Designing a minibinder for the ribonuclease P protein component

The target is the ribonuclease P protein component of Capnocytophaga canimorsus.

Target sequence: MKTTDKAFGFPKSEKICSRKQIERLFTQGKKIQLFPLTLVYCSMNDFEQEVHFKVLMSVPKRNFKKAVHRNRIKRLMRENYRLQKQILEQIPDKYGFAFIFQGREMPDFKFVSERMKACFEKFIQEVS

Starting binder: SEDELDEILEELEEVADEEDWEKMFKLMVVLIMALIEIQDSEDEEEQEEYDNKLDVLIDFVDKNKKKMPKKLRKTMKLFIEFVE

Computed backbone of the complex, before any changes:
């Protein structure tokens, strides 16, 4: 039985920091758009990525002028990612993800949960 | 830093005038990484800096999009979508 402590982690090592990985993701990434989320994904097997997945998350300022509101949404997205990344364990390849929150209203946890799960289910379908 | 972002933005104008799109793309990636680093800051001065630099970047892309190769234009739109 795996402990829940690891399921809630979003360590710094899972944040995309490599210039070349960002270049790959934005030039070759594929999109899944399920309002309010856009997910861009790209294989990272040819990089020396030691973790299974690396993630960037953004909440555009055009819809939320105040940083505290954007950071609140980002925390909801990160929280949902931490809880849901286990459904991705079945994927053998390494990936980079970029999530963009496209909504204009503050979401609640459940809404982000449902939409992120839908994004990941479609991702699994597309790469399996 | 603010000075580093200003230098990158100034270099982008020169590179666009020279139509060196490969160098422009590399500078854009550096700029995006720098903007992501301060995007989450709750410091009002850093948020004003982010706003100002983002406005300059958006204007730059709009001004130069007709000159850009189509594939690069698509990538630039995605970059802007990510940071705006």
């Amino acid at each position: 039985m795996k402990t829940t402590d690891k399921a809630f982690g979003f360590p710094k090592s899972e944040k995309i920091c490599s210039r070349k990985q960002i270049e790959r993701l934005f030039t070759q990434g594929k999109k899944i758009q399920l309002f309010p989320l856009t997910l861009v994904y790209c294989s990272m097997n040819d990089f020396e990525q030691e973790v299974h997945f690396k993630v960037l998350m953004s909440v555009p300022k055009r819809n939320f002028k105040k940083a505290v509101h954007r950071n609140r949404i980002k925390r909801l997205m990160r929280e949902n990612y931490r809880l849901q990344k286990q459904i991705l364990e079945q994927i053998p390849d390494k990936y980079g993800f970029a999530f963009i929150f496209q909504g204009r209203e503050m979401p609640d946890f459940k809404f982000v949960s449902e939409r992120m799960k839908a994004c990941f289910e479609k991702f699994i379908q597309e790469v399996s | 830093s603010e000075d580093e972002l200003d230098e990158i933005l100034e270099e982008l104008e020169e590179v666009a005038d020279e139509e060196d799109w490969e160098k422009m793309f590399k500078l854009m990636v550096v700029l995006i990484m720098a903007l992501i680093e301060i995007q989450d800051s709750e410091d009002e001065e850093e948020q004003e800096e982010y706003d100002n630099k983002l406005d300059v970047l958006i204007d730059f892309v709009d001004k130069n999009k007709k000159k850009m190769p189509k594939k690069l234009r698509k990538t630039m739109k995605l970059f802007i979508e990510f940071v705006e």

Every structure and effect described here comes from computational prediction, not measurement.

With p.Met33Leu and p.Phe79Arg in the binder, is binding tightened or loosened?

Prediction: Greatly loosened, by the look of it. In the starting design, our first parent, Met33 lies against the target's Cys17, Arg19 and Ile22, and Phe79 against its Phe26. The variant cannot be placed reliably. Putting a charge beside that aromatic ring may be costly, but the mutations cannot be judged separately.

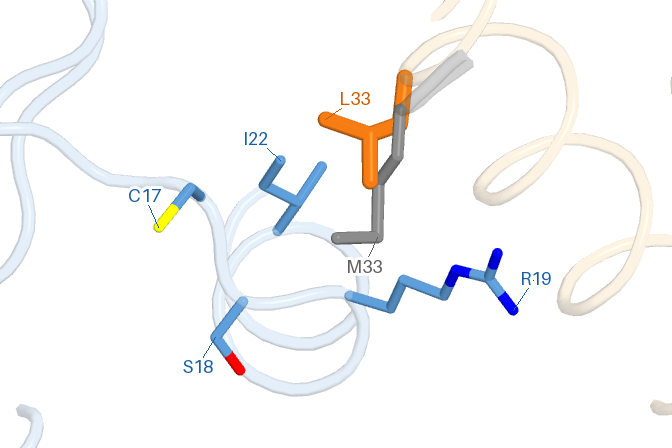
Binder p.Met33Leu near target Cys17, Arg19 and Ile22, with the old side chain gray, the new one orange and target residues blue. Only one of the repeated predictions is pictured each time, with dashes for its possible hydrogen bonds; the text goes by what most predictions agree on, which may be fewer bonds.

What happens to binding in the variant with p.Val29His, p.Gln47Tyr and p.Glu84Lys?

Prediction: It likely drops sharply. In the parent, Val29 meets the target's Arg19, Ile22 and Glu23, Gln47 hydrogen-bonds to its Arg70, and Glu84 pairs with its Arg62. No dependable complex emerges. Lysine could repel that arginine, though the two bulkier rings may also interfere.

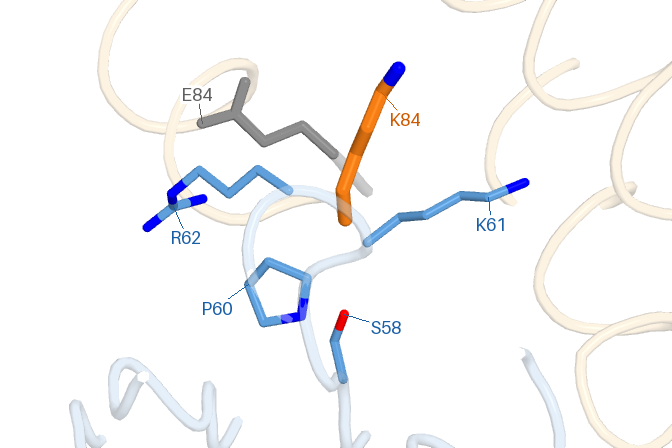
Binder p.Glu84Lys near target Lys61 and Arg62, with the variant laid onto the parent's pose.

Which better describes the variant with p.Ser41Phe, p.Phe79Ile and p.Phe82Tyr: a stronger binder than the parent, or a weaker one?

Prediction: A much weaker one, with no trustworthy placement. The parent's Ser41 only grazes the target's Ala67, but Phe82 nestles among target residues including Phe26, Leu56, Ala98 and Ile100. That greasy pocket may not welcome a hydroxyl, although Phe79 is lost too.

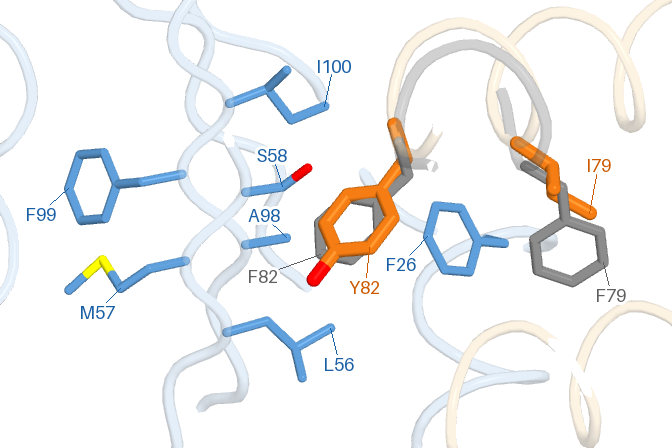
Binder p.Phe82Tyr and p.Phe79Ile near target Phe26, Leu56 and Ile100.

Can you tell whether p.Glu42Ser, p.Phe79Tyr and p.Phe82Leu damage the interface?

Prediction: Yes, binding likely suffers badly, and the binder's position is again uncertain. The parent's Glu42 hydrogen-bonds to the target's Asn71, which serine may not reach. Both phenylalanines around the target's Phe26 also change, and leucine may underfill the pocket.

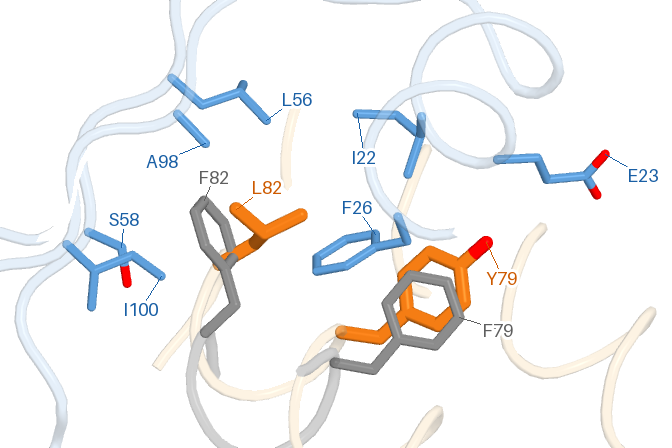
Binder p.Phe82Leu and p.Phe79Tyr near target Phe26, Leu56 and Ile100.

Do p.Gln39Met and p.Glu84Asp improve binding?

Prediction: Yes, and this variant becomes the parent. Binder residue 39 trades hydrogen bonds with the target's Ser58 and Lys74 for a backbone-mediated one with its Arg70. The shorter Asp84 keeps backbone bonds to the target's Lys61 and Arg62 but loses the Arg62 salt bridge. These contacts do not explain the gain.

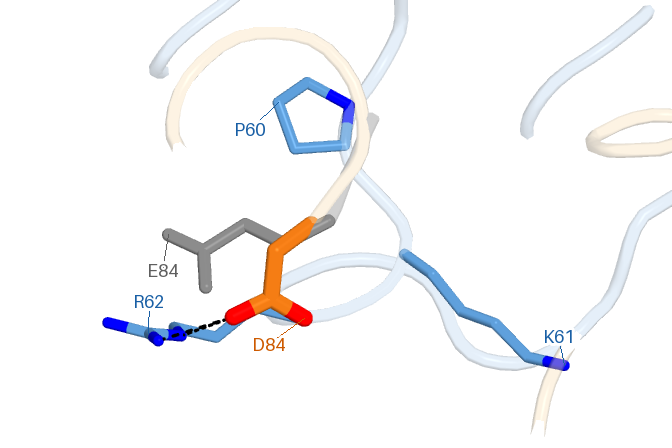
Binder p.Glu84Asp near target Pro60, Lys61 and Arg62.

Would the p.Phe25Trp variant bind less well than the parent?

Prediction: Yes, less well. Like phenylalanine, tryptophan rests on the target's Glu23 and Thr27, and it adds a hydrogen bond to Glu23. Elsewhere, contacts shift, and the binder's Asp51 loses its salt bridge to the target's Lys61. The larger ring may nudge the binder out of position.

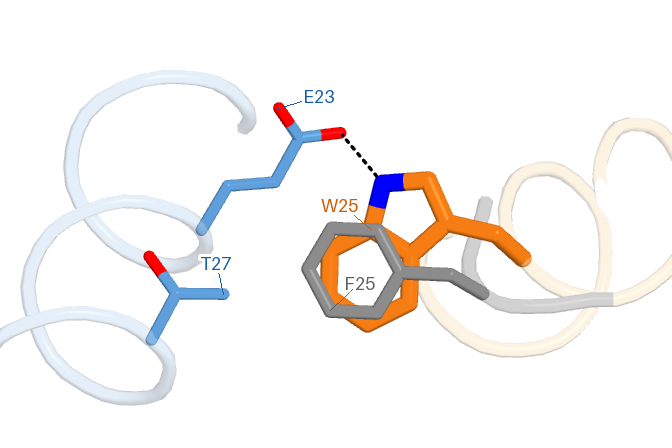
Binder p.Phe25Trp beside target Glu23 and Thr27.

With p.Phe25Leu, is binding tightened or loosened?

Prediction: Greatly tightened, by the look of it, so this is the new parent. Leucine keeps contact with the target's Glu23 and Thr27. The binder's Val29 and Val30 gain contacts with the target's Ile22 and Arg19 respectively, and its Thr75 hydrogen-bonds to the backbone of target Phe26. A smaller hydrophobic side chain probably lets the helices settle closer.

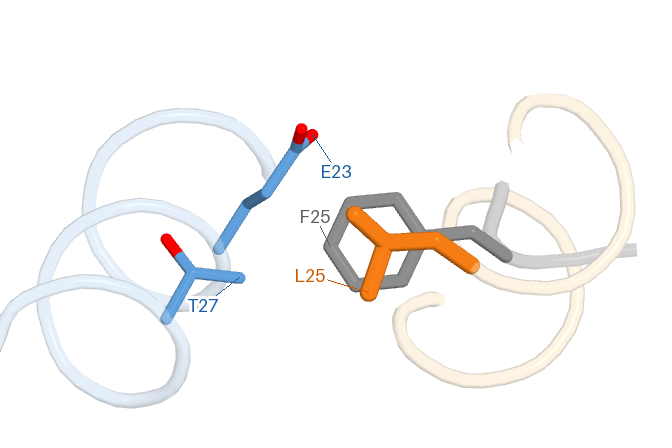
Binder p.Phe25Leu beside target Glu23 and Thr27.

What happens to binding in the p.Asn64His variant?

Prediction: It likely stays put, and the parent is kept. Neither side chain at this spot in the binder's third helix touches the target consistently, so there is presumably little to gain or lose.

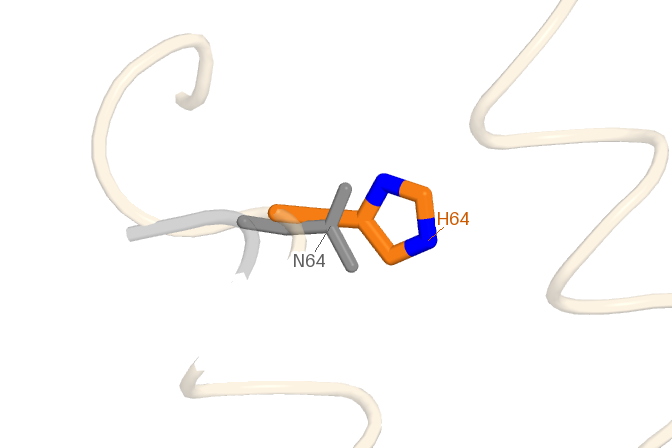
Binder p.Asn64His, with no target residue close enough to draw.

Is the variant with p.Asp40Asn, p.Asp51Glu and p.Glu81Gln a stronger binder than the parent, or a weaker one?

Prediction: Neither; it binds about equally, and the parent stays. Binder residue 40 loses salt bridges to the target's Arg70 and Lys74, residue 51 to its Lys61, and residue 81 to its Lys31. New bridges, from the binder's Glu37 and Asp84 to the target's Lys15 and Arg62, may compensate on this positively charged surface.

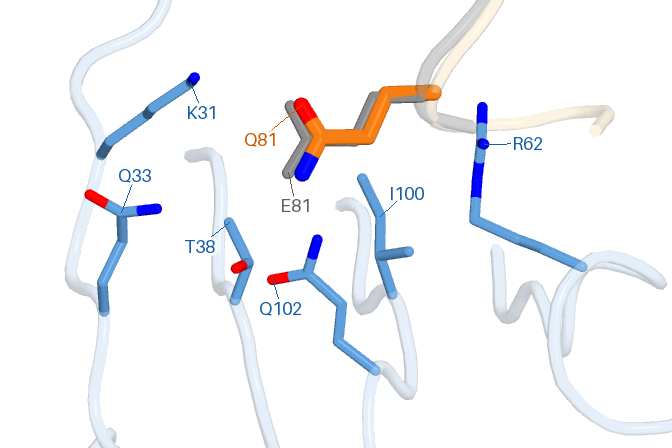
Binder p.Glu81Gln near target Lys31, Ile100 and Gln102.

Can you tell whether p.Leu25Trp and p.Glu42Gln damage the interface?

Prediction: Yes, binding likely suffers severely. Trp25 still meets the target's Glu23 and Thr27, but the valine contacts that arrived with leucine disappear, again suggesting too much bulk. The binder's Gln42 also loses glutamate's hydrogen bond to the target's Asn71, which may add to the cost.

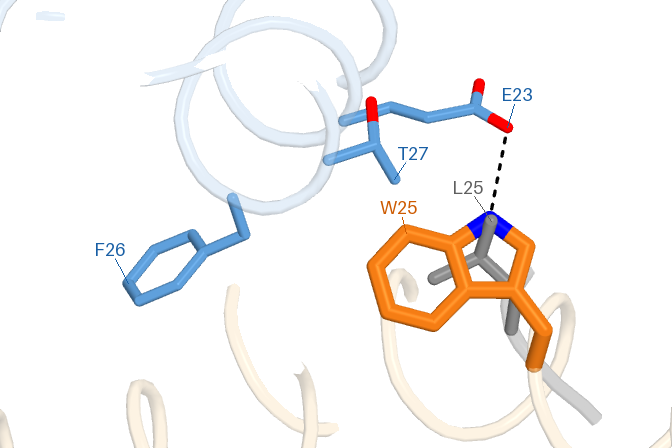
Binder p.Leu25Trp near target Glu23, Phe26 and Thr27.

Do p.Leu25Gln and p.Asp84Glu improve binding?

Prediction: No, they make it worse. Gln25 adds a hydrogen bond to the target's Glu23 and Glu84 regains the bridge to its Arg62, while the binder's Thr75 loses its bond to target Phe26. Burying a polar amide at position 25 may cost more than its hydrogen bond repays.

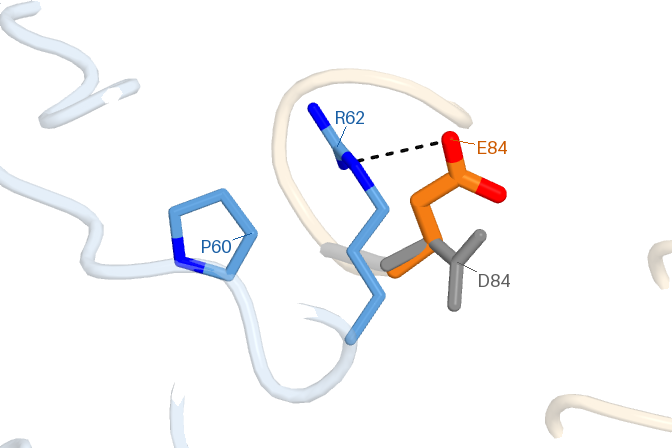
Binder p.Asp84Glu near target Pro60 and Arg62.

Would the variant with p.Met33Phe and p.Asp84Glu bind less well than the parent?

Prediction: Yes, less well. Phe33 retains methionine's contacts with the target's Cys17, Arg19 and Ile22 but not Ser18, while Glu84 again pairs with its Arg62. A rigid ring may fit this patch less well than a flexible chain.

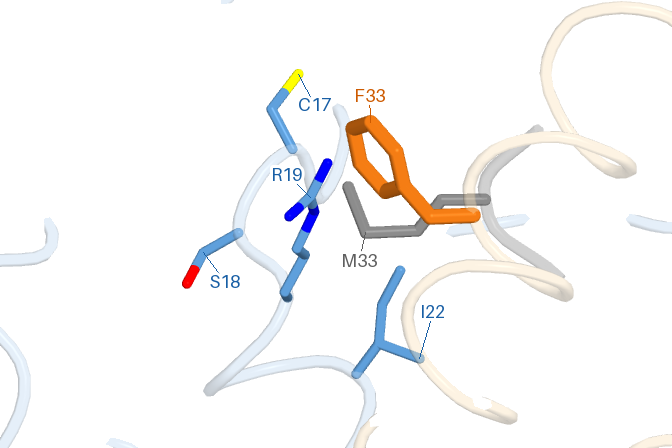
Binder p.Met33Phe near target Cys17, Ser18, Arg19 and Ile22.

With p.Asp40Glu and p.Glu42Asp, is binding tightened or loosened?

Prediction: Loosened, by the look of it. Binder residue 40 leaves the target's Arg70, Asn71 and Lys74 for its Lys15, and residue 42 leaves target Val68 and pairs with Arg78. The binder's Gln47 loses its bond to target Arg70. Charge is unchanged, so side-chain reach seems to matter in this loop.

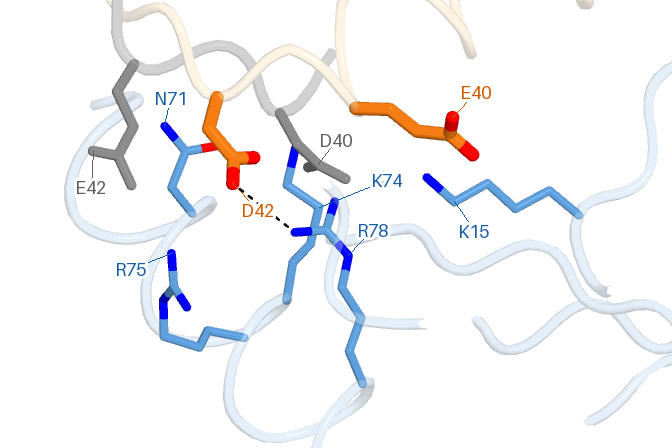
Binder p.Asp40Glu and p.Glu42Asp near target Lys15, Asn71, Lys74 and Arg78, with the parent laid onto the variant's pose.

What happens to binding with p.Asp84Glu alone?

Prediction: It likely stays put, and the parent is retained. Glu84 keeps the backbone bonds and restores the bridge to the target's Arg62, while the binder's Asp51 loses some contact with target Lys61. This suggests that p.Leu25Gln and p.Met33Phe caused the losses in their pairings, and that p.Gln39Met drove the gain in its own.

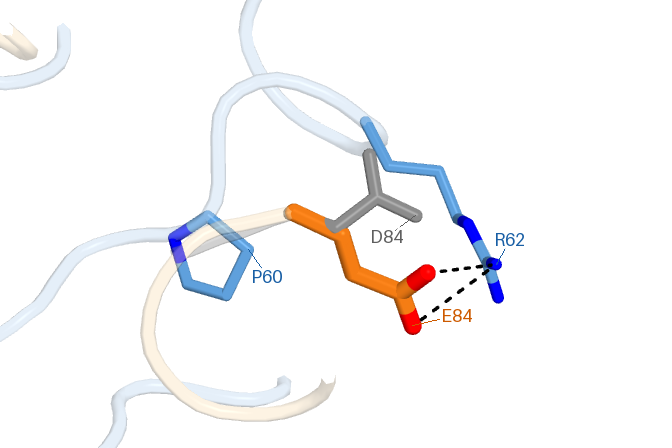
Binder p.Asp84Glu near target Pro60 and Arg62.

Which better describes the variant with p.Ile32Met, p.Met33Glu and p.Leu54Thr: a stronger binder than the parent, or a weaker one?

Prediction: A stronger binder, and it becomes the parent. Glu33 gives up the target's Cys17 and Ser18 but stays against its Arg19 and Ile22, now forming a salt bridge with the arginine. Binder positions 32 and 54 had no consistent contacts; now Met32 brushes the target's Ile22 and Thr54 hydrogen-bonds to its Lys61. Both new polar interactions plausibly help, but no mutation can be credited alone.

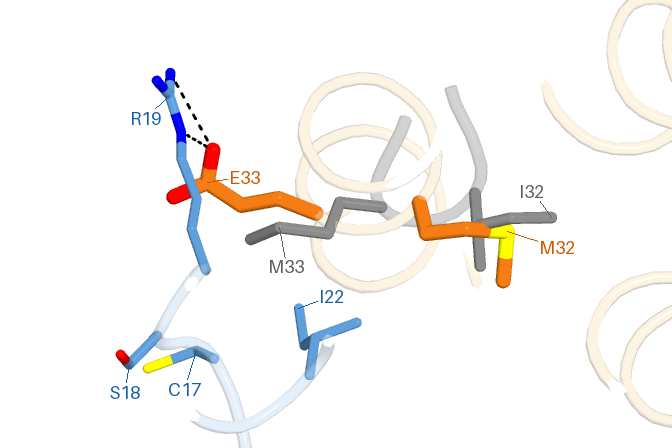
Binder p.Met33Glu and p.Ile32Met near target Cys17, Arg19 and Ile22.

Can you tell whether p.Val29Gly, p.Thr75Asp and p.Val83Ile damage the interface?

Prediction: Yes, binding likely suffers greatly. Gly29 loses most of valine's contact with the target's Arg19 and Glu23, Asp75 keeps target Thr27 but leaves Phe26, and Ile83 loses the backbone bond to target Lys61. Glycine may also destabilize its helix, and aspartate is probably a poor neighbor for an aromatic ring.

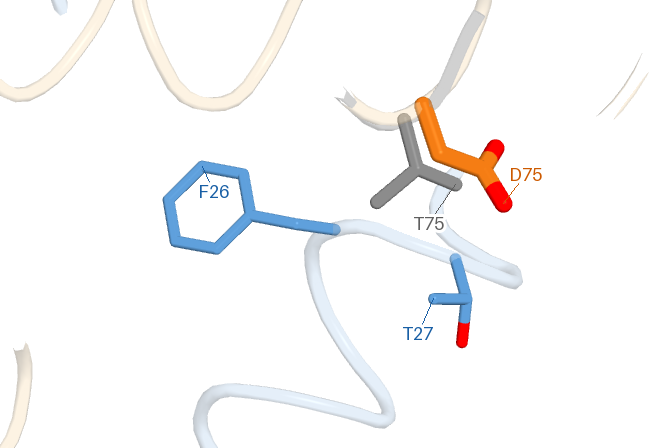
Binder p.Thr75Asp near target Phe26 and Thr27.

Do p.Met39Arg and p.Phe79Trp improve binding?

Prediction: No, they make it far worse. Arg39 exchanges methionine's contact with the target's Ser58 for a hydrogen bond to its Met57 backbone, and Trp79 stays against target Phe26. The binder's Ile36 and Val83 lose backbone bonds to the target's Lys15 and Lys61. Added positive charge near the target's Lys74, added bulk, or both may be responsible.

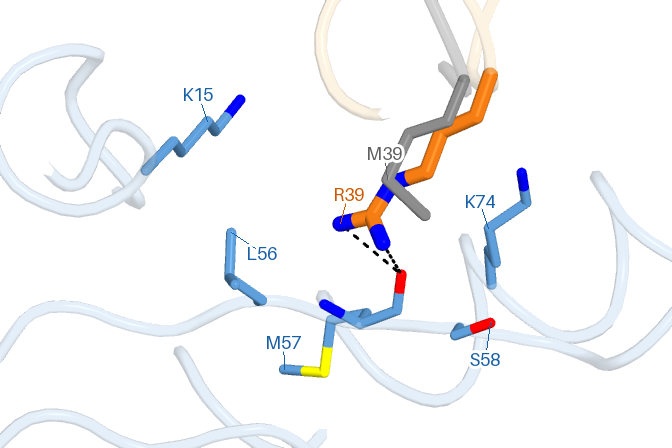
Binder p.Met39Arg near target Met57, Ser58 and Lys74.

The best design overall carries p.Phe25Leu, p.Ile32Met, p.Met33Glu, p.Gln39Met, p.Leu54Thr and p.Glu84Asp. It is predicted to bind far better than the starting design, with a confidently modelled interface.

Final binder: SEDELDEILEELEEVADEEDWEKMLKLMVVLMEALIEIMDSEDEEEQEEYDNKTDVLIDFVDKNKKKMPKKLRKTMKLFIEFVD

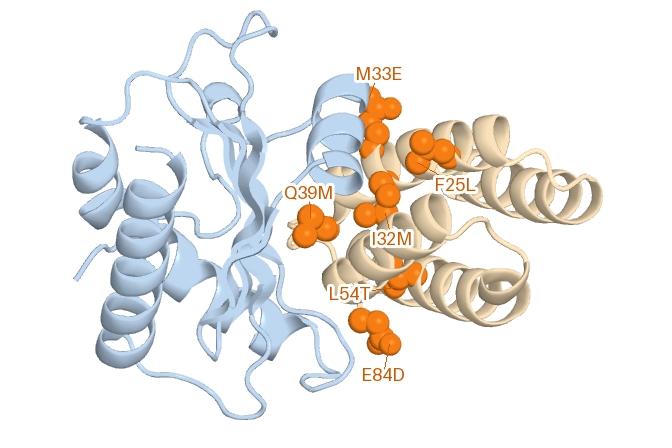
The final complex, with the target pale blue, the binder pale orange and side chains that differ from the start as orange spheres.

What, then, does this target want? The predictions favor a hydrophobic center, with the binder's Thr75, Leu78, Phe79 and Phe82 around the target's Phe26, and Phe82 reaching its Leu56 and Ile100. Every variant replacing either phenylalanine fares far worse, though always with other mutations present. Along the binder's second helix, they favor compact hydrophobic residues, leucine at 25 and valine at 29, with flexible methionine at 39.

Around that center, they favor acidic or hydrogen-bonding partners for the target's basic residues: binder Glu33 for Arg19, Asp40 for Lys74 and Arg78, and Thr54 for Lys61. Either acid serves at binder position 84, and some salt bridges appear interchangeable. The changes to avoid are large rings or glutamine at binder position 25, phenylalanine at 33, swapping the acids at 40 and 42, and probably new positive charges facing the target.